A binder for this site has to suit two kinds of chemistry at once. The target, an ABM domain-containing protein from Roseobacteraceae, presents a mostly helical surface where greasy side chains lie among hydroxyl groups and charges of both signs. Covering the greasy ones risks stripping water from their polar neighbours, which then need new partners.

The target sequence, possibly one domain of the protein, is: MAHSFISSISLATALTLGPFQIATAQEAIMIVQHQVADYEEWKSVFDDALATRQSVGETAYRVLVDPADSNSVTVIFQWDTVERAQIFAADPILENGMQGAGVTSKPQFNFFKISDG

The starting binder is a nanobody: EVQLLESGGGLVQPGGSLRLSCAASGRSLSDALLAWFRQAPGKERELVSEINSSGETYYADSVKGRFTISRDNSKNTLYLQMNSLKPEDTAVYYCNALIFRPGSADQYWGQGTLVTVSS

Every structure and every change in binding described here comes from a computer prediction, with nothing measured. Residues are numbered sequentially along each chain, without an antibody numbering scheme. Each round makes swaps in the working design, the best nanobody so far, within its binding loops CDR1, CDR2 and CDR3.

In CDR2, Glu50 forms a salt bridge with the target's Arg84, and Tyr58 rests against the target's Glu83, Arg84 and Ile87. What happens with glutamine in place of Glu50 and phenylalanine in place of Tyr58?

Predicted affinity is lower, and the starting design stays. The variant has no reliable placement on the target. Neutralizing the salt bridge is a plausible cause, but the missing tyrosine hydroxyl could also matter.

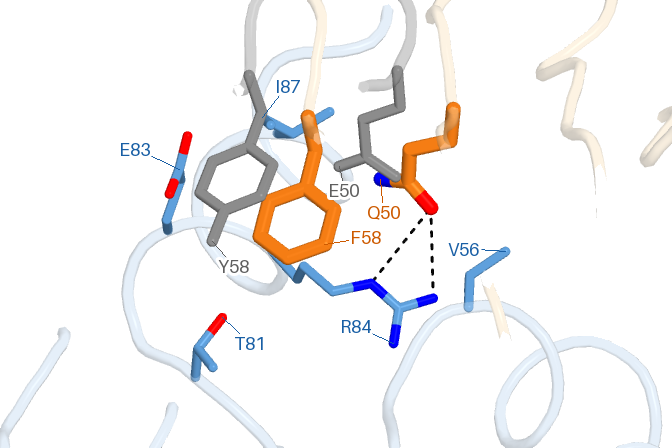
Glutamine in place of Glu50 and phenylalanine in place of Tyr58, with old side chains gray, new ones orange, and target residues including Glu83, Arg84 and Ile87 blue. Throughout, dashed lines are the polar contacts of just the one model drawn; only those that persist from model to model count as bonds in the text.

Ser53 of CDR2 hydrogen-bonds to the target's Asp91 through both backbone and side chain. How does asparagine in place of Ser53 fare, again with phenylalanine in place of Tyr58?

This pair lowers predicted affinity and is dropped. Its binding geometry is uncertain. Asparagine may be too long to stand in for serine, though the swap shared with the previous round remains a suspect.

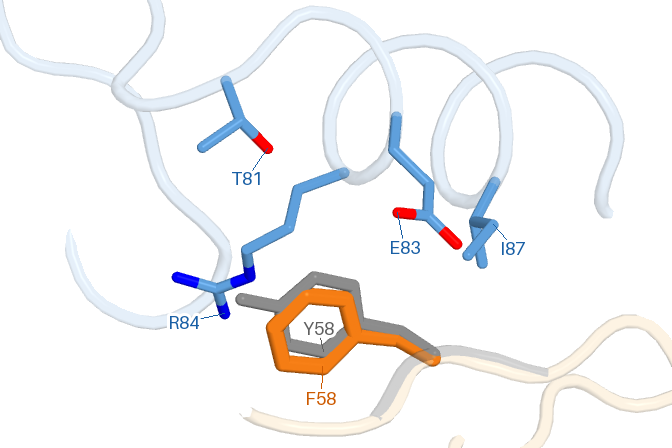
Phenylalanine in place of Tyr58, overlaid on the earlier pose near target Glu83, Arg84 and Ile87.

What about lysine in place of Ser53 alone, which trades the hydroxyl bonded to the target's Asp91 for a positive charge?

Predicted affinity falls, so serine stays. No dependable arrangement emerges to show a salt bridge. An opposite charge nearby is not enough, perhaps because a long side chain fits poorly where the backbone already sits close to the target.

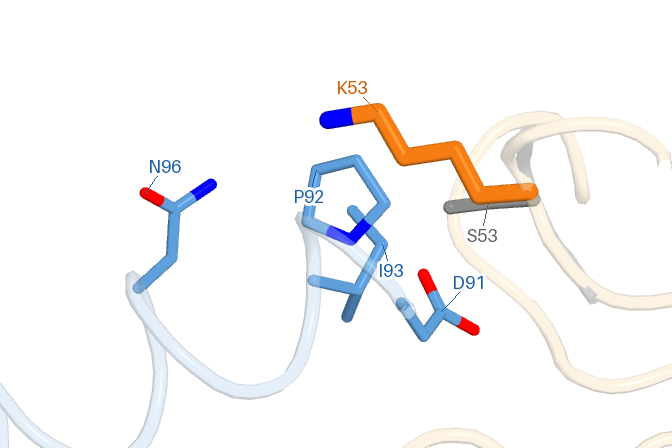
Lysine in place of Ser53, overlaid on the earlier pose near target Asp91, Pro92 and Ile93.

Leu33 in CDR1 only grazes the target's Val56. What does arginine in place of Leu33 do?

Predicted affinity is much higher, and Arg33 enters the working design. It lies against the target's Val56 and hydrogen-bonds to the backbone of target Ser55. Elsewhere, binder Glu56 takes over from Tyr58 against target Ile87, binder Phe100 reaches target Gly97, and binder Asp31 eases off target Ile93. Arginine's long stem and hydrogen-donating tip probably supply enough reach and bonding to outweigh the like charge of the target's nearby Arg84.

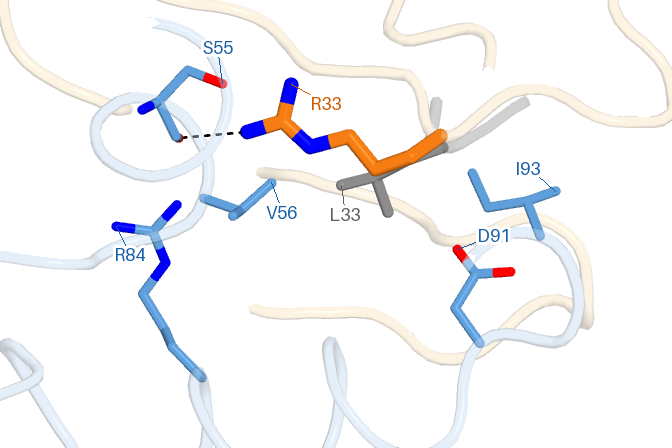
Arginine in place of Leu33, with target Ser55, Val56 and Arg84.

In CDR3, Pro102 brushes the target's Gly100, while Ser104 has no steady partner. What follows from glycine in place of Pro102 and arginine in place of Ser104?

The round raises predicted affinity, and both swaps are carried forward. Arg104 forms a salt bridge with the target's Asp48, while Gly102 keeps the same faint contact. The new charge pair is the likelier explanation, although a more flexible loop may contribute.

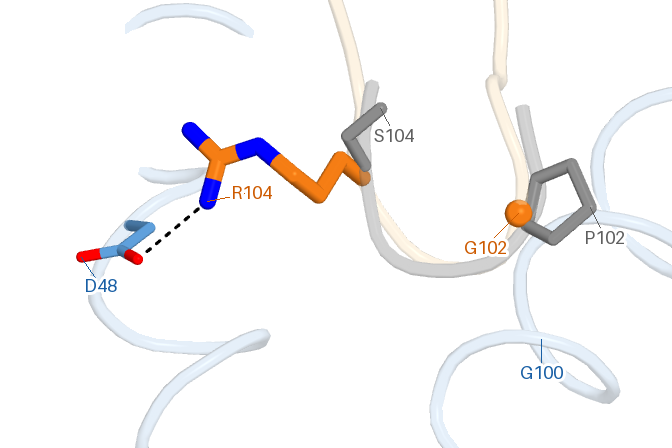
Glycine in place of Pro102 and arginine in place of Ser104, with target Asp48 and Gly100.

Back in CDR2, Ser53 bonds to the target's Asp91, and Thr57 skims the target's Glu83 and Ile87. How does the design respond to histidine in place of Ser53 and tryptophan in place of Thr57?

Predicted affinity is much lower, and neither swap is kept. The complex cannot be modelled with confidence. Two rings replacing small side chains may crowd the loop, but their effects cannot be separated.

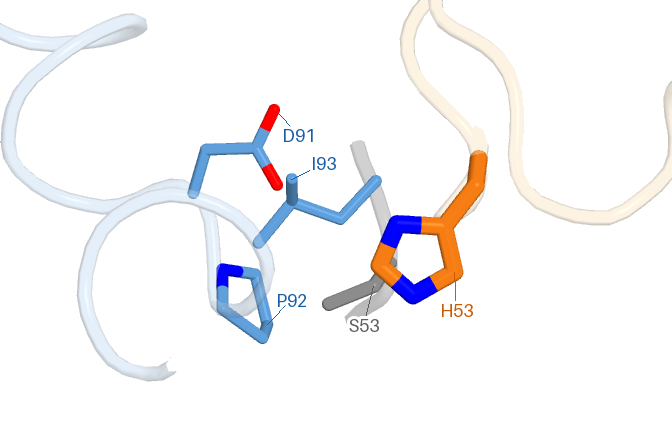
Histidine in place of Ser53, with target Asp91, Pro92 and Ile93.

Asn52 of CDR2 sits against the target's Ile87 and Asp91 and hydrogen-bonds to that isoleucine's backbone. What comes of arginine in place of Asn52?

A large drop in predicted affinity follows, so asparagine remains. With no trustworthy structure, the reason is a guess: a long, flexible, charged side chain may find no good way to settle on this partly greasy patch.

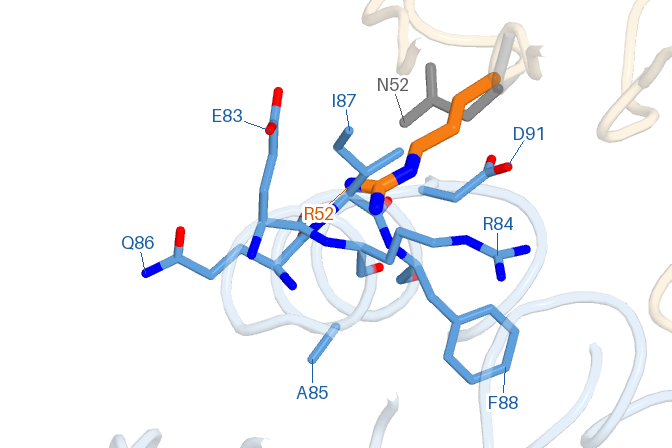
Arginine in place of Asn52, overlaid on the earlier pose near target Arg84, Ile87, Phe88 and Asp91.

Ala105 in CDR3 nestles against the target's Thr52 and bonds to it through the backbone. What is the effect of asparagine in place of Ala105?

Predicted affinity is lower, and alanine is retained. Asn105 loses the hydrogen bond and hardly meets the threonine, although binder Phe100 now leans on it. A small side chain probably lets this stretch of backbone approach closely enough to bond.

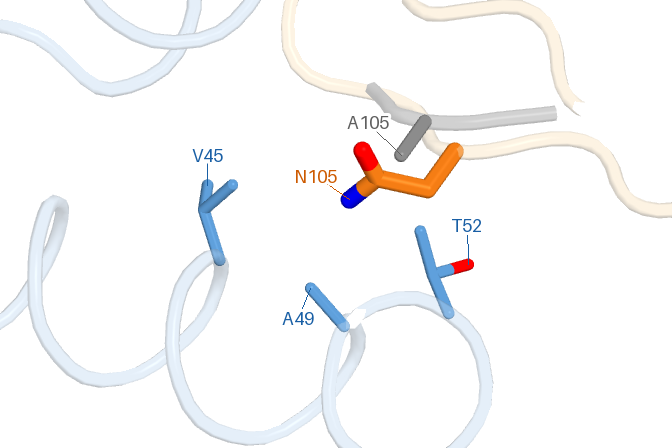
Asparagine in place of Ala105, with target Val45, Ala49 and Thr52.

Leu98 of CDR3 also contacts the target's Thr52, and Gly102 lightly touches the target's Gly100. What happens with isoleucine in place of Leu98 and proline in place of Gly102?

Predicted affinity is about the same, and the working design stands. Ile98 keeps the threonine contact, and the restored proline only brushes the target's Asn96 and Gly100. This hints that glycine was the lesser part of the earlier gain.

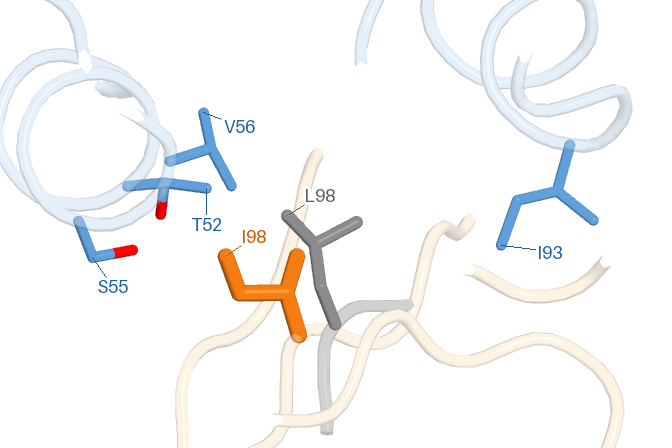
Isoleucine in place of Leu98, with target Thr52, Ser55, Val56 and Ile93.

Arg33 reaches the target's Ser55 backbone and Val56, but lies near the positive charge of target Arg84. How does serine in place of Arg33 compare?

Its predicted affinity is far lower, so arginine stays. The variant finds no convincing position on the target. Serine removes the like charge but is presumably too short to span the gap. Together with leucine's showing, this suggests that the position rewards length combined with a polar tip.

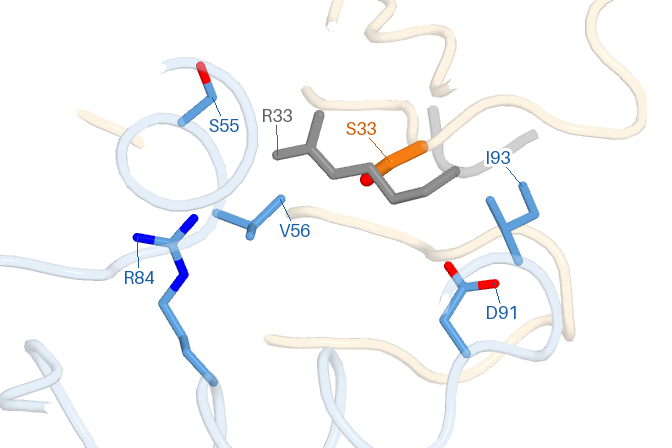
Serine in place of Arg33, with target Ser55, Val56 and Arg84.

Glu56 in CDR2 lies against the target's greasy Ile87, and Gly102 grazes the target's Gly100. What results from leucine in place of Glu56 and proline in place of Gly102?

The pair gives lower predicted affinity and is set aside. Leu56 still meets the isoleucine, and proline again skims the target's Asn96 and Gly100, so the contacts do not explain the decline. Proline's earlier tolerance points tentatively to the leucine.

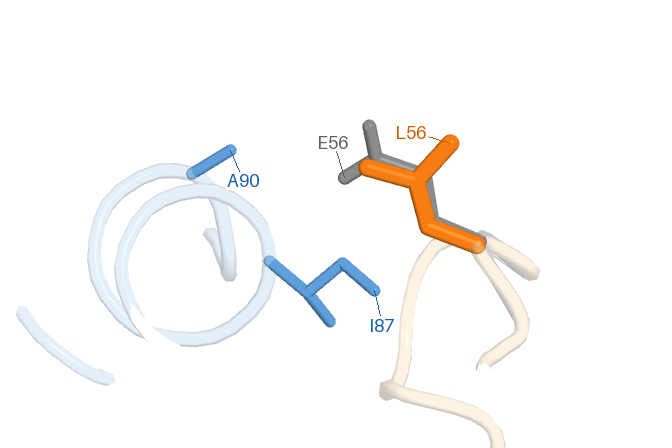
Leucine in place of Glu56, with target Ile87 and Ala90.

Binder Asn52 bonds to the backbone of target Ile87 and touches target Asp91, while Asp106 in CDR3 scarcely meets target Thr52. What about tyrosine in place of Asn52 and glutamate in place of Asp106?

There is little change in predicted affinity, and neither swap is adopted. Tyr52 spreads over the target's Ile87, Phe88 and Asp91 without the backbone bond, and Glu106 has no lasting partner. Binder Ser53 loses its bonds to target Asp91, and binder Ser54 leaves target Pro92. Aromatic packing may roughly repay those losses.

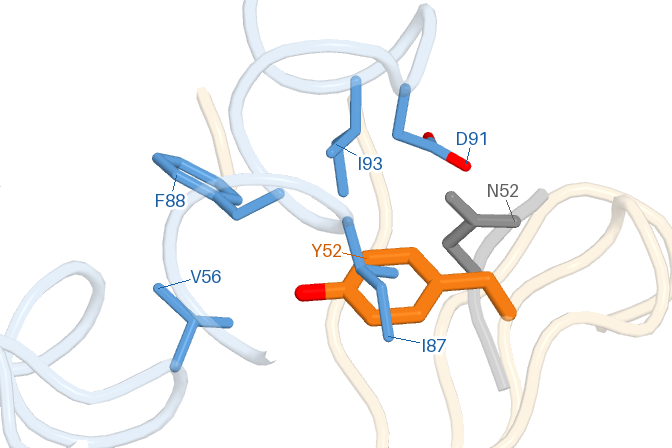
Tyrosine in place of Asn52, with target Ile87, Phe88 and Asp91.

Glu50 pairs with the target's Arg84, and Gly103 in CDR3 passes lightly over the target's Val45, Gly97, Gly100 and Ala101. How do glutamine in place of Glu50 and leucine in place of Gly103 fare?

Predicted affinity drops steeply, and the working design is unchanged. No well-defined complex is predicted. The lost charge pair, added bulk near the target's helices, or both could be responsible.

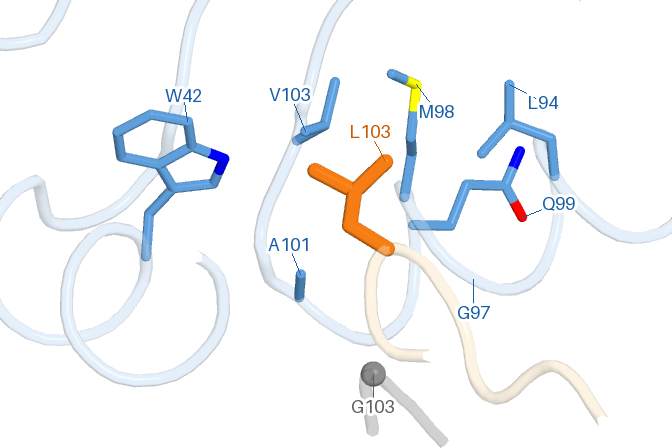
Leucine in place of Gly103, overlaid on the earlier pose near target Trp42, Gly97, Met98 and Ala101.

Within CDR3, Leu98 rests on the target's Thr52, and Gln107 hydrogen-bonds to the target's Ser55. What happens when both shrink, with alanine in place of Leu98 and asparagine in place of Gln107?

Predicted affinity is higher, and both swaps join the working design. Ala98 makes only glancing contacts, while Asn107 keeps the serine bond and also meets target Thr52. Binder Arg33 gains a further bond to target Ser55, and binder Phe100 shifts from the target's Leu94 and Gly97 onto its Thr52 and Phe88. Shorter side chains may let their neighbours settle better, though neither swap can be credited alone.

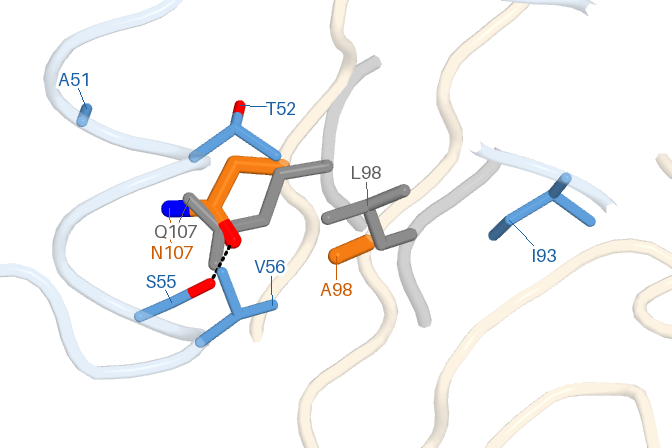
Alanine in place of Leu98 and asparagine in place of Gln107, with target Thr52, Ser55 and Val56.

Phe100 of CDR3 now sits among the target's Thr52, Val56, Phe88 and Ile93, and Asn107 engages the target's Thr52 and Ser55. What follows from serine in place of Phe100 and histidine in place of Asn107?

Much lower predicted affinity rules out this pair. Where the variant would sit is unclear. Removing the ring probably leaves a hydrophobic patch uncovered, although histidine may add to the cost.

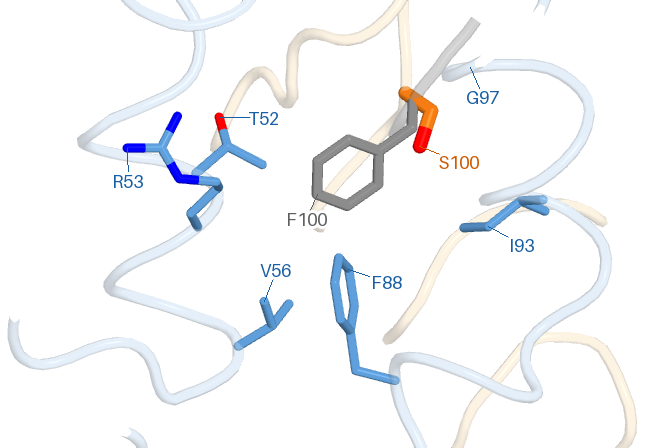
Serine in place of Phe100, overlaid on the earlier pose near target Thr52, Val56, Phe88 and Ile93.

Thr57 only skims the target's Glu83 and Ile87, whereas Asn107 touches target Thr52 and bonds to target Ser55. What do valine in place of Thr57 and threonine in place of Asn107 do?

Predicted affinity holds roughly level, and the swaps are not kept. Val57 remains peripheral. Thr107 gives up the serine bond but lies against the target's Ala51 and Thr52, and both it and binder Asp106 make backbone hydrogen bonds to that threonine. One polar network seems to substitute for another.

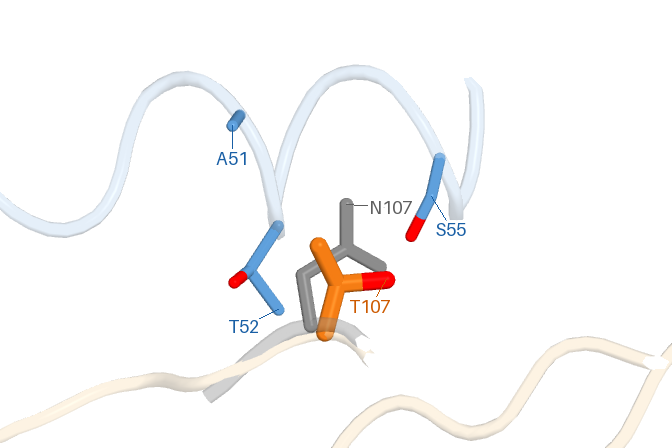
Threonine in place of Asn107, with target Ala51, Thr52 and Ser55.

Asp31 in CDR1 grazes the target's Ile93, much as Thr57 grazes the target's Glu83 and Ile87. What is the effect of glutamate in place of Asp31 and glutamate in place of Thr57?

Predicted affinity is essentially unchanged, so the working design stays. Both glutamates keep the same faint contacts, probably because they lie at the rim, where water can surround their charges.

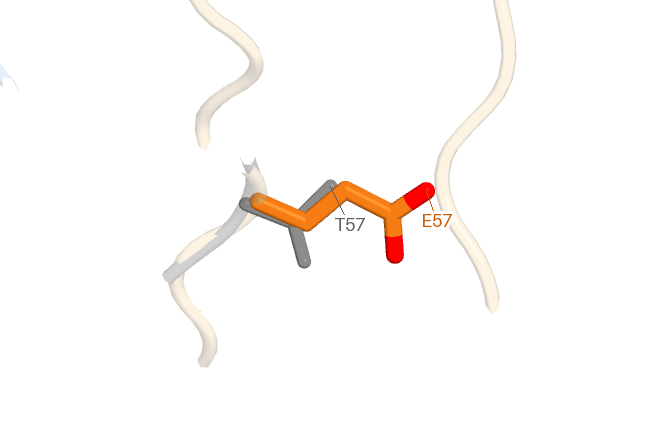
Glutamate in place of Thr57, with no target residue close enough to draw.

Gly103 lies lightly against the target's Val45, Gly97, Gly100 and Ala101. How does tyrosine in place of Gly103 fare on its own?

Predicted affinity is far lower, and glycine is retained. Despite its size, the tyrosine only brushes the target's Val45 and Gly100, and binder Asn107 loses its bond to target Ser55. The loop may need glycine's small size or unusual backbone freedom, which would also fit the round with leucine here.

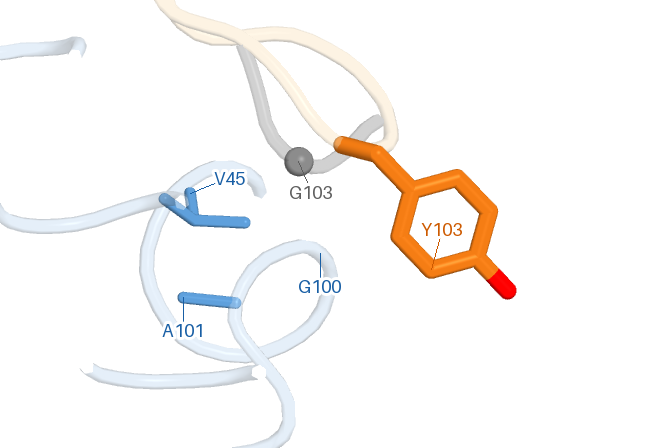
Tyrosine in place of Gly103, with target Val45, Gly100 and Ala101.

The best design overall carries Arg33, Ala98, Gly102, Arg104 and Asn107. Its predicted affinity is much higher than that of the start, and its interface is modelled with confidence.

Its sequence is: EVQLLESGGGLVQPGGSLRLSCAASGRSLSDARLAWFRQAPGKERELVSEINSSGETYYADSVKGRFTISRDNSKNTLYLQMNSLKPEDTAVYYCNAAIFRGGRADNYWGQGTLVTVSS

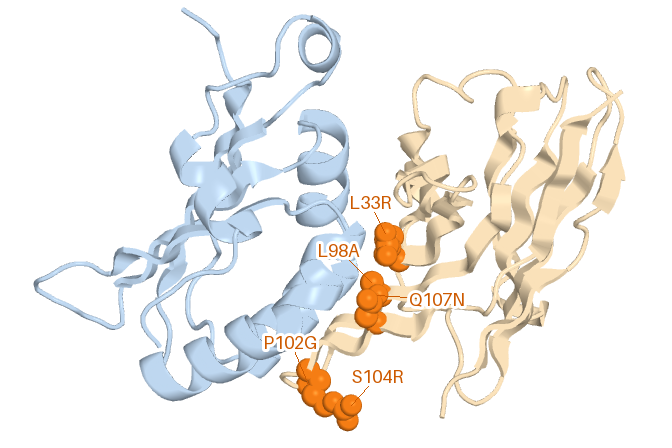
The whole final complex, with the target pale blue, the binder pale orange, and side chains that differ from the start as orange spheres.

Against this target, the predictions favor a long hydrogen-bond donor at binder position 33, where arginine reaches the target's Ser55 and Val56. They also appear to favor an aromatic ring at binder position 100 over the target's Val56, Phe88 and Ile93, an acid at 50 facing target Arg84, and a base at 104 facing target Asp48, though that evidence comes from paired swaps. Around these anchors, the binder does best with small residues: serine at 53, glycine at 103 and alanine at 105. Alanine at 98 works alongside a short polar residue at 107, either asparagine or threonine. Position 52 accepts asparagine or tyrosine, and modest changes at 31 and 57 matter little.

The swaps to avoid, judging by predicted affinity, are those that add bulk at 53, 103 or 105, put arginine at 52, or shorten Arg33. Neutralizing Glu50, making Glu56 greasy, and removing the hydroxyl of Tyr58 or the ring of Phe100 also call for caution, although none is tested alone.